Scientist: A leucine in a surface loop stands out at this site on D-glycero-alpha-D-manno-heptose 1-phosphate guanylyltransferase. The target sequence is: MIAVLLAGGKGTRLAPFTISLPKPLMPVGNRPILEILIRQLKDAGVKKVIICVGYLESLIRSYFGDGKKFGVEIVYSSEDEPLGTAGPMKLIAEHLTDTFFFMNGDLFTDINLDEMVNFHRQNKATATIGLTRKMVNIDFGVIKINDKKEFSEWKEKPTLEYLVSMGIYVFEPSVLKHLPDGFYNVPDLIVKLHEVNEKVIGYQYNGNWLDIGRLEDYQRACQQMEELENKNNGK

The starting design, a helical minibinder of 71 residues, is: MSEEEREKRDYEIFREALKEYAREKGMDDEADKADGYDNEELSALFIALTGKFGEKAYFRVEDLMQEIANQ

Colleague: That leucine is the target's Leu21. Every structure and outcome here is computed, and none is measured.

Scientist: Does the binder attach better after I47N?

Colleague: Yes, it is predicted to. In binder helix 3, Ile47 packs against target Ser62 and Tyr63. Asn47 keeps Tyr63 and hydrogen-bonds to the target backbone at Leu59, which probably explains the gain. The edit stays.

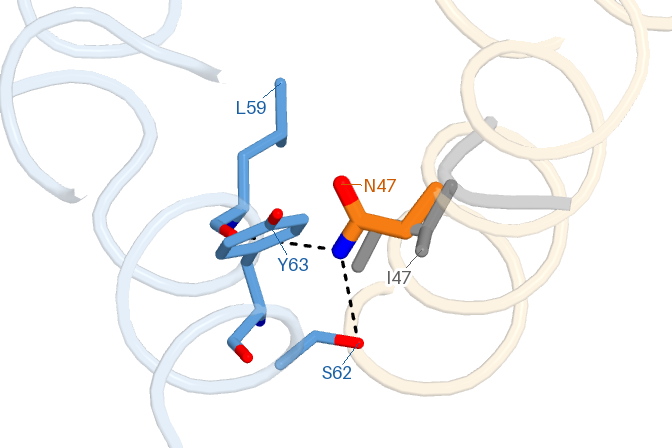
I47N beside target Leu59, Ser62 and Tyr63, with the old side chain gray, the new one orange and the target blue. Dashes in these pictures mark polar contacts in a single prediction; the text goes by what most predictions agree on, which may be fewer bonds.

Scientist: Where does F59W/N70Q land relative to the best design so far?

Colleague: On par in the predictions, so neither edit is kept. In binder helix 4, Trp59 meets target Met26 and Tyr218 just as Phe59 does. Gln70 gives up only a faint touch on target Phe17.

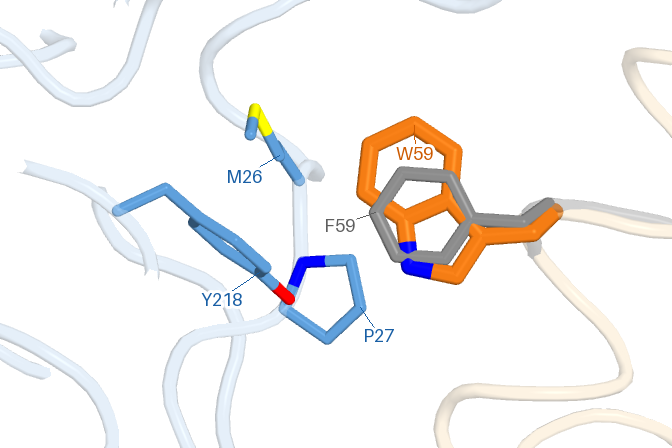
F59W near target Met26, Pro27 and Tyr218.

Scientist: True or false: F46L strengthens binding.

Colleague: False; predicted binding gets much weaker. Phe46, in binder helix 3, spans target Leu21 and Leu59. The smaller leucine reaches only Leu21, suggesting that hydrophobicity alone is not enough.

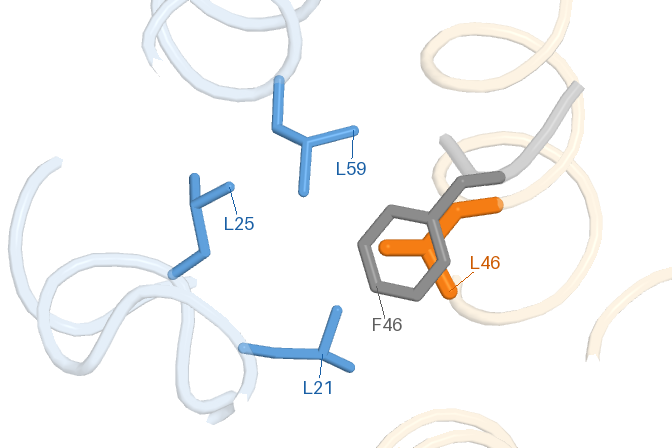
F46L near target Leu21, Leu25 and Leu59.

Scientist: Is Y58E expected to enhance or reduce affinity?

Colleague: To reduce it greatly. In binder helix 4, Tyr58 lies against target Leu21, Leu25, Met26 and Pro27 and hydrogen-bonds to the Pro22 backbone. Glutamate holds no lasting contact, and the binder sits differently. A charge seems ill suited to this greasy patch.

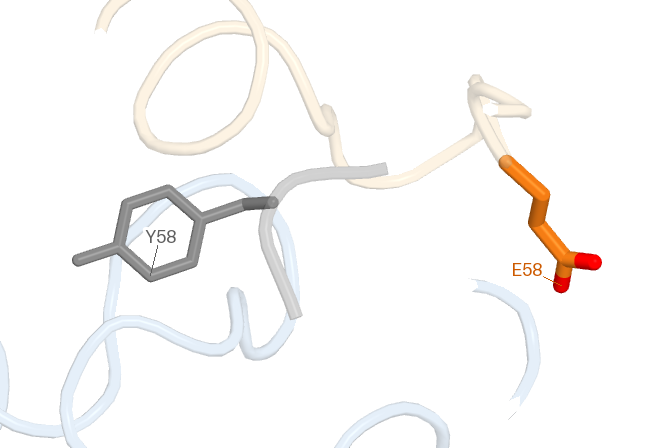
Y58E, with the old binder laid onto the new pose and no target residue close enough to draw.

Scientist: Categorise E62W: enhancing, reducing or neutral.

Colleague: Strongly affinity-reducing, as modelled. Glu62, in binder helix 4, rests on target Ser20 and Leu21 and hydrogen-bonds to the Leu21 backbone. With tryptophan, the binder cannot be placed reliably. Losing that bond or adding bulk could be responsible.

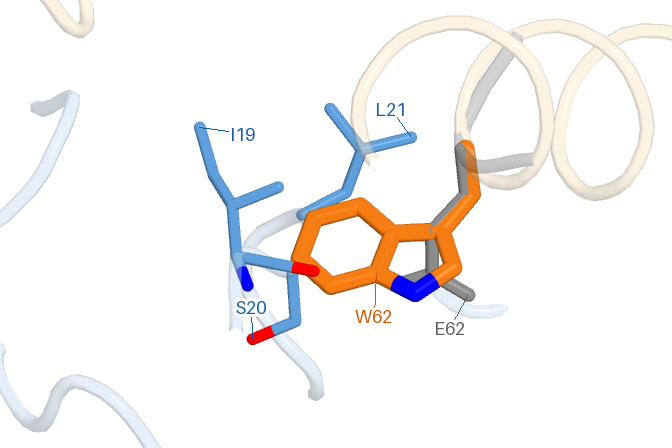
E62W laid onto the earlier pose, beside target Ile19, Ser20 and Leu21.

Scientist: Tell me whether F46Y/F59E/A69R leaves binding better or worse.

Colleague: Far worse in the prediction, with no dependable placement. The binder's Phe46 and Phe59 both cover hydrophobic target surface, while its Ala69 grazes target Phe17 and Ile19. Added polarity may be costly, but no single edit can be blamed.

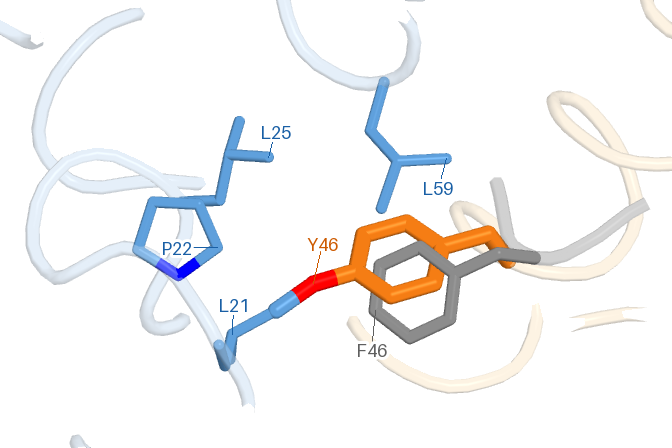
F46Y near target Leu21, Pro22, Leu25 and Leu59.

Scientist: Does the binder attach better after Q66N/N70M?

Colleague: Yes, the model has it attaching far better. Late in binder helix 4, Asn66 keeps glutamine's packing and backbone hydrogen bond at target Ile19, adding a bond to the Thr18 backbone and contact with Phe17. Met70 packs against target Pro16, whereas Asn70 only skims Phe17. Together they seem to fit the loop more closely, and both carry forward.

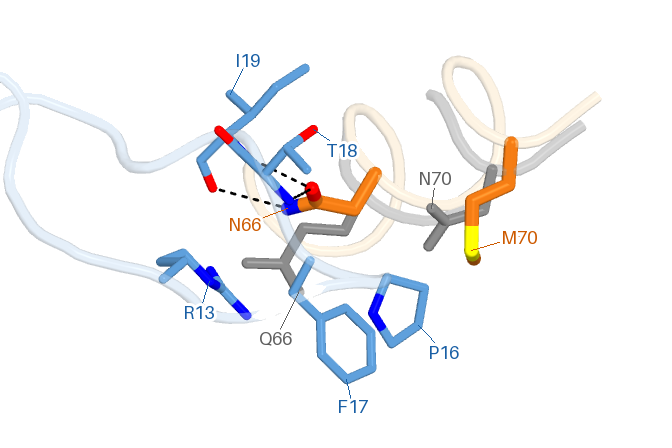
Q66N/N70M along target Pro16, Phe17, Thr18 and Ile19.

Scientist: Where does E3Y land?

Colleague: Below the best design so far, by prediction. Glu3, in binder helix 1, forms a salt bridge with target Lys10. Tyrosine trades it for packing on target Asp80, apparently a poor exchange, and binder Asp10 loses target Ile19.

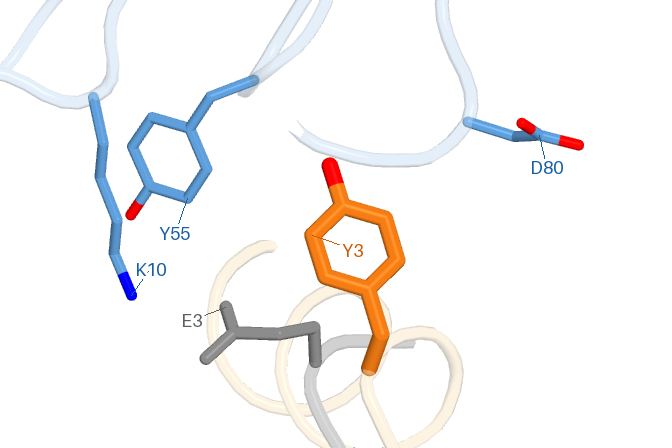
E3Y near target Lys10, Tyr55 and Asp80.

Scientist: True or false: F14L/E55K/A69L strengthens binding.

Colleague: True, predicted binding improves, and all three stay. In binder helix 4, Leu69 covers target Phe17, Thr18 and Ile19, where alanine hardly reaches, and Lys55 packs on target Tyr218 as glutamate does. In helix 1, Leu14 loosens contact with target Leu59, while Arg6 and Glu7 gain packing on target Lys10 and Leu56. The added loop coverage plausibly helps, but no edit is isolated.

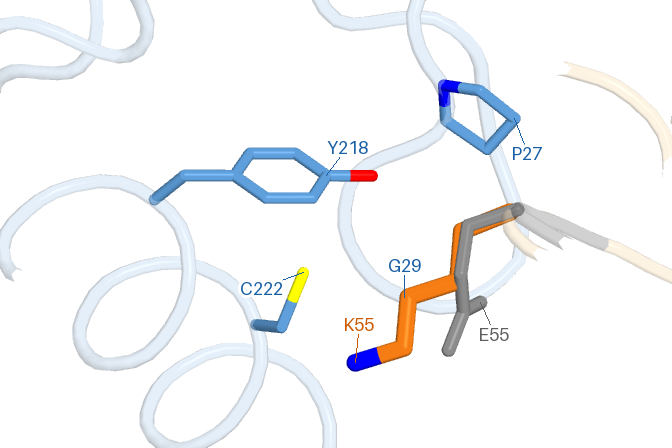
E55K near target Pro27, Gly29, Tyr218 and Cys222.

Scientist: Is E7K/S43D/K55R expected to enhance or reduce affinity?

Colleague: To reduce it sharply. Binder Lys7 loses glutamate's packing and backbone bond at target Leu56. In helix 3, Asp43 loses serine's bonds to the target backbone at Ser58 and Leu59. The binder shifts, and Arg55's new bonds to the target backbone at Ile212 and Gly213 evidently do not compensate.

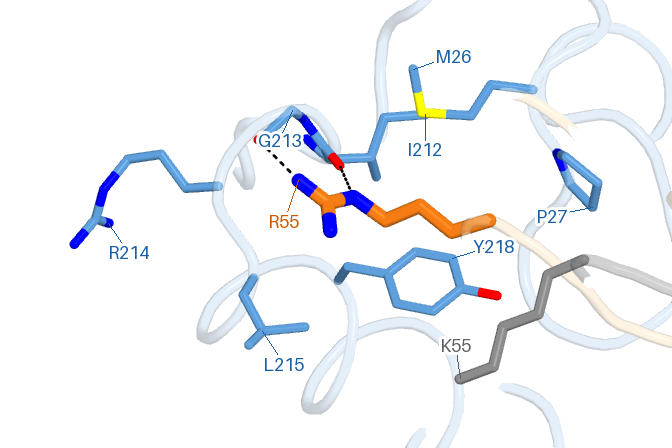
K55R near target Ile212, Gly213 and Tyr218.

Scientist: How would you categorise F46H?

Colleague: Affinity-reducing, in the model. Binder His46 keeps target Leu59 but loses Leu21. The smaller, more polar ring appears unable to span both.

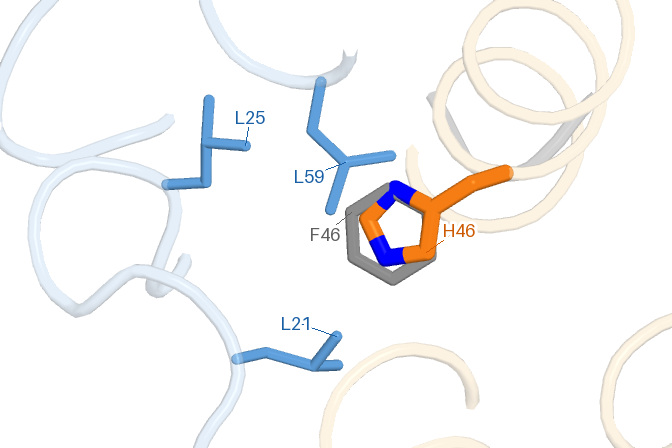
F46H beside target Leu21, Leu25 and Leu59.

Scientist: Does S43T/A44V/F46I leave binding better or worse?

Colleague: Much worse, as computed. Binder Thr43 contacts target Tyr63 instead of bonding to the Ser58 and Leu59 backbone. Val44 loses alanine's backbone bond to target Ser62, Ile46 scarcely reaches target Leu21, and Asn47's bond goes too. Three beta-branched residues may sit badly in helix 3, though their effects cannot be separated.

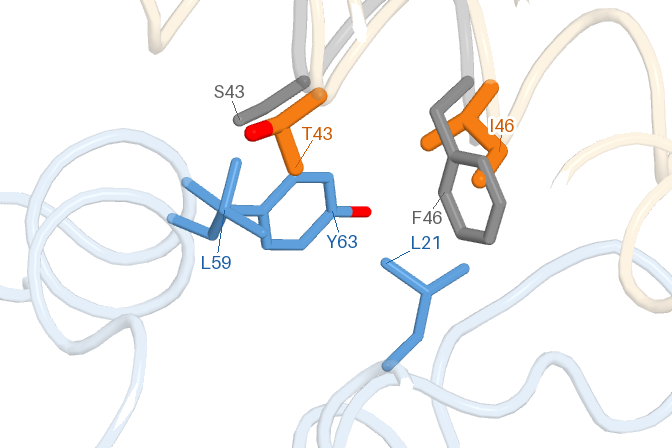
S43T and F46I near target Leu21, Leu59 and Tyr63, with the old binder laid onto the new pose.

Scientist: Does the binder attach better after K55M/E62L?

Colleague: No, it is predicted to attach far less well, and its placement is uncertain. Binder Lys55 normally leans on target Tyr218, which methionine might also manage. Leucine cannot make Glu62's side-chain bond to the target backbone, so it is the likelier cause, though unproven.

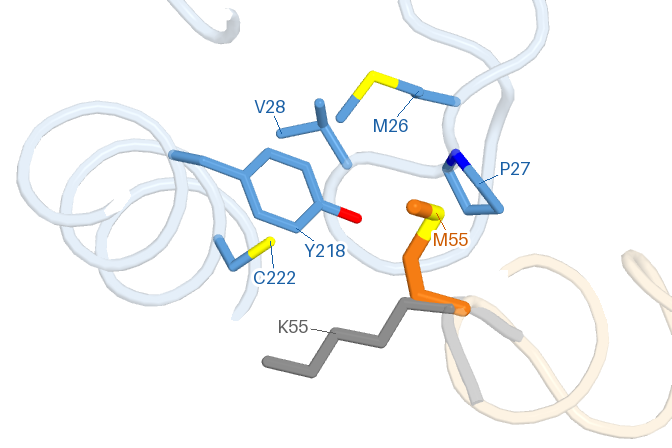
K55M laid onto the earlier pose, near target Met26, Pro27 and Tyr218.

Scientist: Where does E40L land?

Colleague: Level with the best design so far in the predictions, and it is not kept. Either side chain in binder helix 3 only brushes target Ser58 and Ser62, so leucine probably has little to bury.

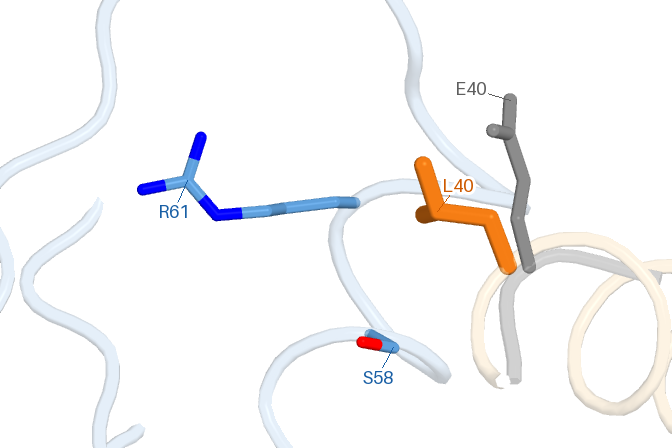
E40L near target Ser58 and Arg61.

Scientist: True or false: S43D alone strengthens binding.

Colleague: False; modelled binding is far weaker. Binder Asp43 bonds to the target's Ser58 side chain but loses the backbone bonds at Ser58 and Leu59. Helix 1 also loses contacts with target Tyr55 and Ser58. The spot seems to suit a small, neutral hydroxyl.

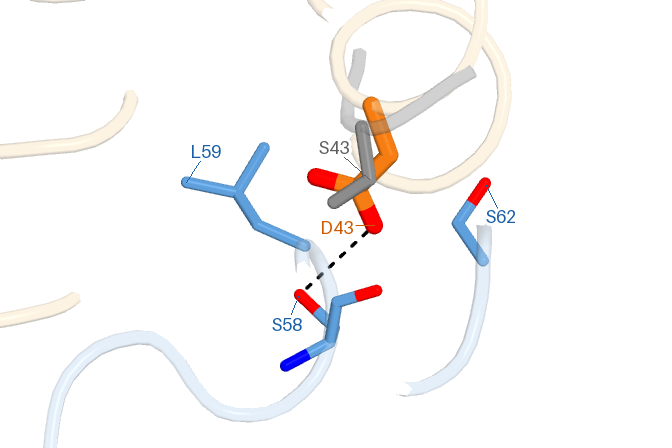
S43D beside target Ser58, Leu59 and Ser62.

Scientist: Is M70Y expected to enhance or reduce affinity?

Colleague: To reduce it. Binder Met70 now only grazes target Phe17, and tyrosine grazes Phe17 and Thr18. Distant helix 1 loses packing on target Lys10 and Tyr55, but the local contacts do not explain the drop.

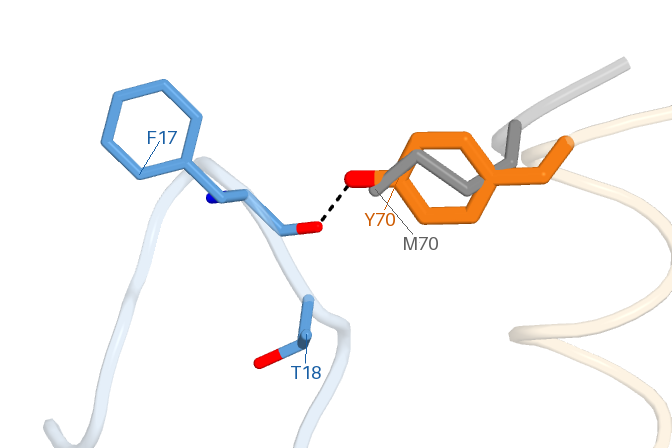
M70Y near target Phe17 and Thr18.

Scientist: Categorise E62G/L69Q.

Colleague: Predicted to be affinity-reducing. Binder Gly62 loses the bond to the target's Leu21 backbone, and Gln69 swaps leucine's loop packing for a bond to target Ser20. The binder shifts, and new contacts, including its Val61 on target Leu21, seem to offset the losses only partly.

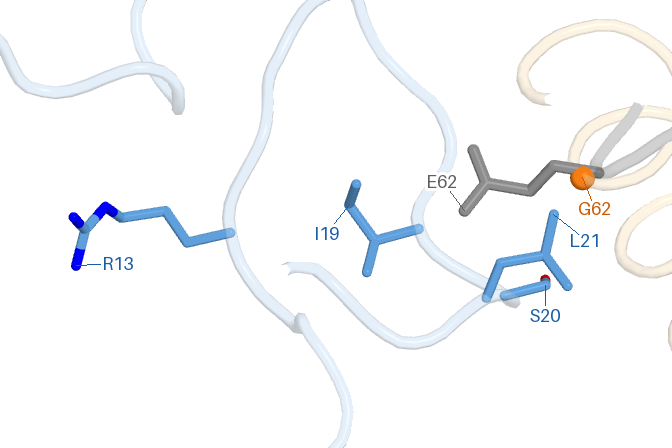
E62G near target Ile19, Ser20 and Leu21.

Scientist: Which design is best overall?

Colleague: The one carrying F14L/I47N/E55K/Q66N/A69L/N70M, predicted to bind far better than the start, with a confidently modelled interface: MSEEEREKRDYEILREALKEYAREKGMDDEADKADGYDNEELSALFNALTGKFGKKAYFRVEDLMNEILMQ

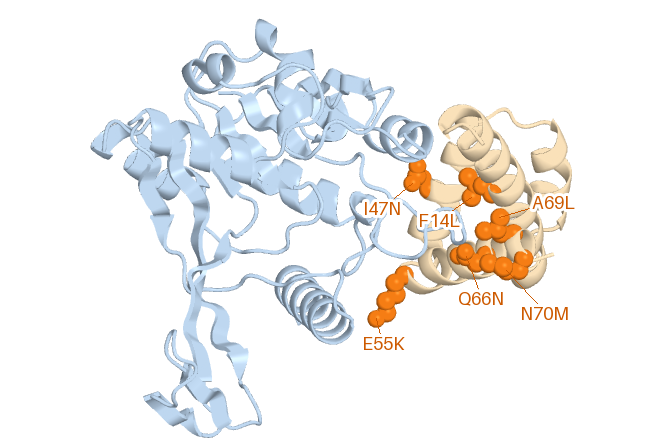
The final complex, with the target pale blue, the binder pale orange and the changed side chains as orange spheres.

Scientist: What does this target want from a binder?

Colleague: The predictions favor aromatic cover for its hydrophobic surface: binder Phe46 across target Leu21 and Leu59, Tyr58 against Leu21, Leu25, Met26 and Pro27, and a large ring at binder position 59 on Met26 and Tyr218. They also favor polar side chains that reach the target backbone: binder Ser43 and Asn47 around Ser58 and Leu59, and Glu62 and Asn66 along the loop from Thr18 to Leu21. Binder Leu69 and Met70 belong to the favored combinations, and Glu3 suits target Lys10. The predictions argue against shrinking binder Phe46, putting a negative charge at 43 or 58, or giving up Glu62.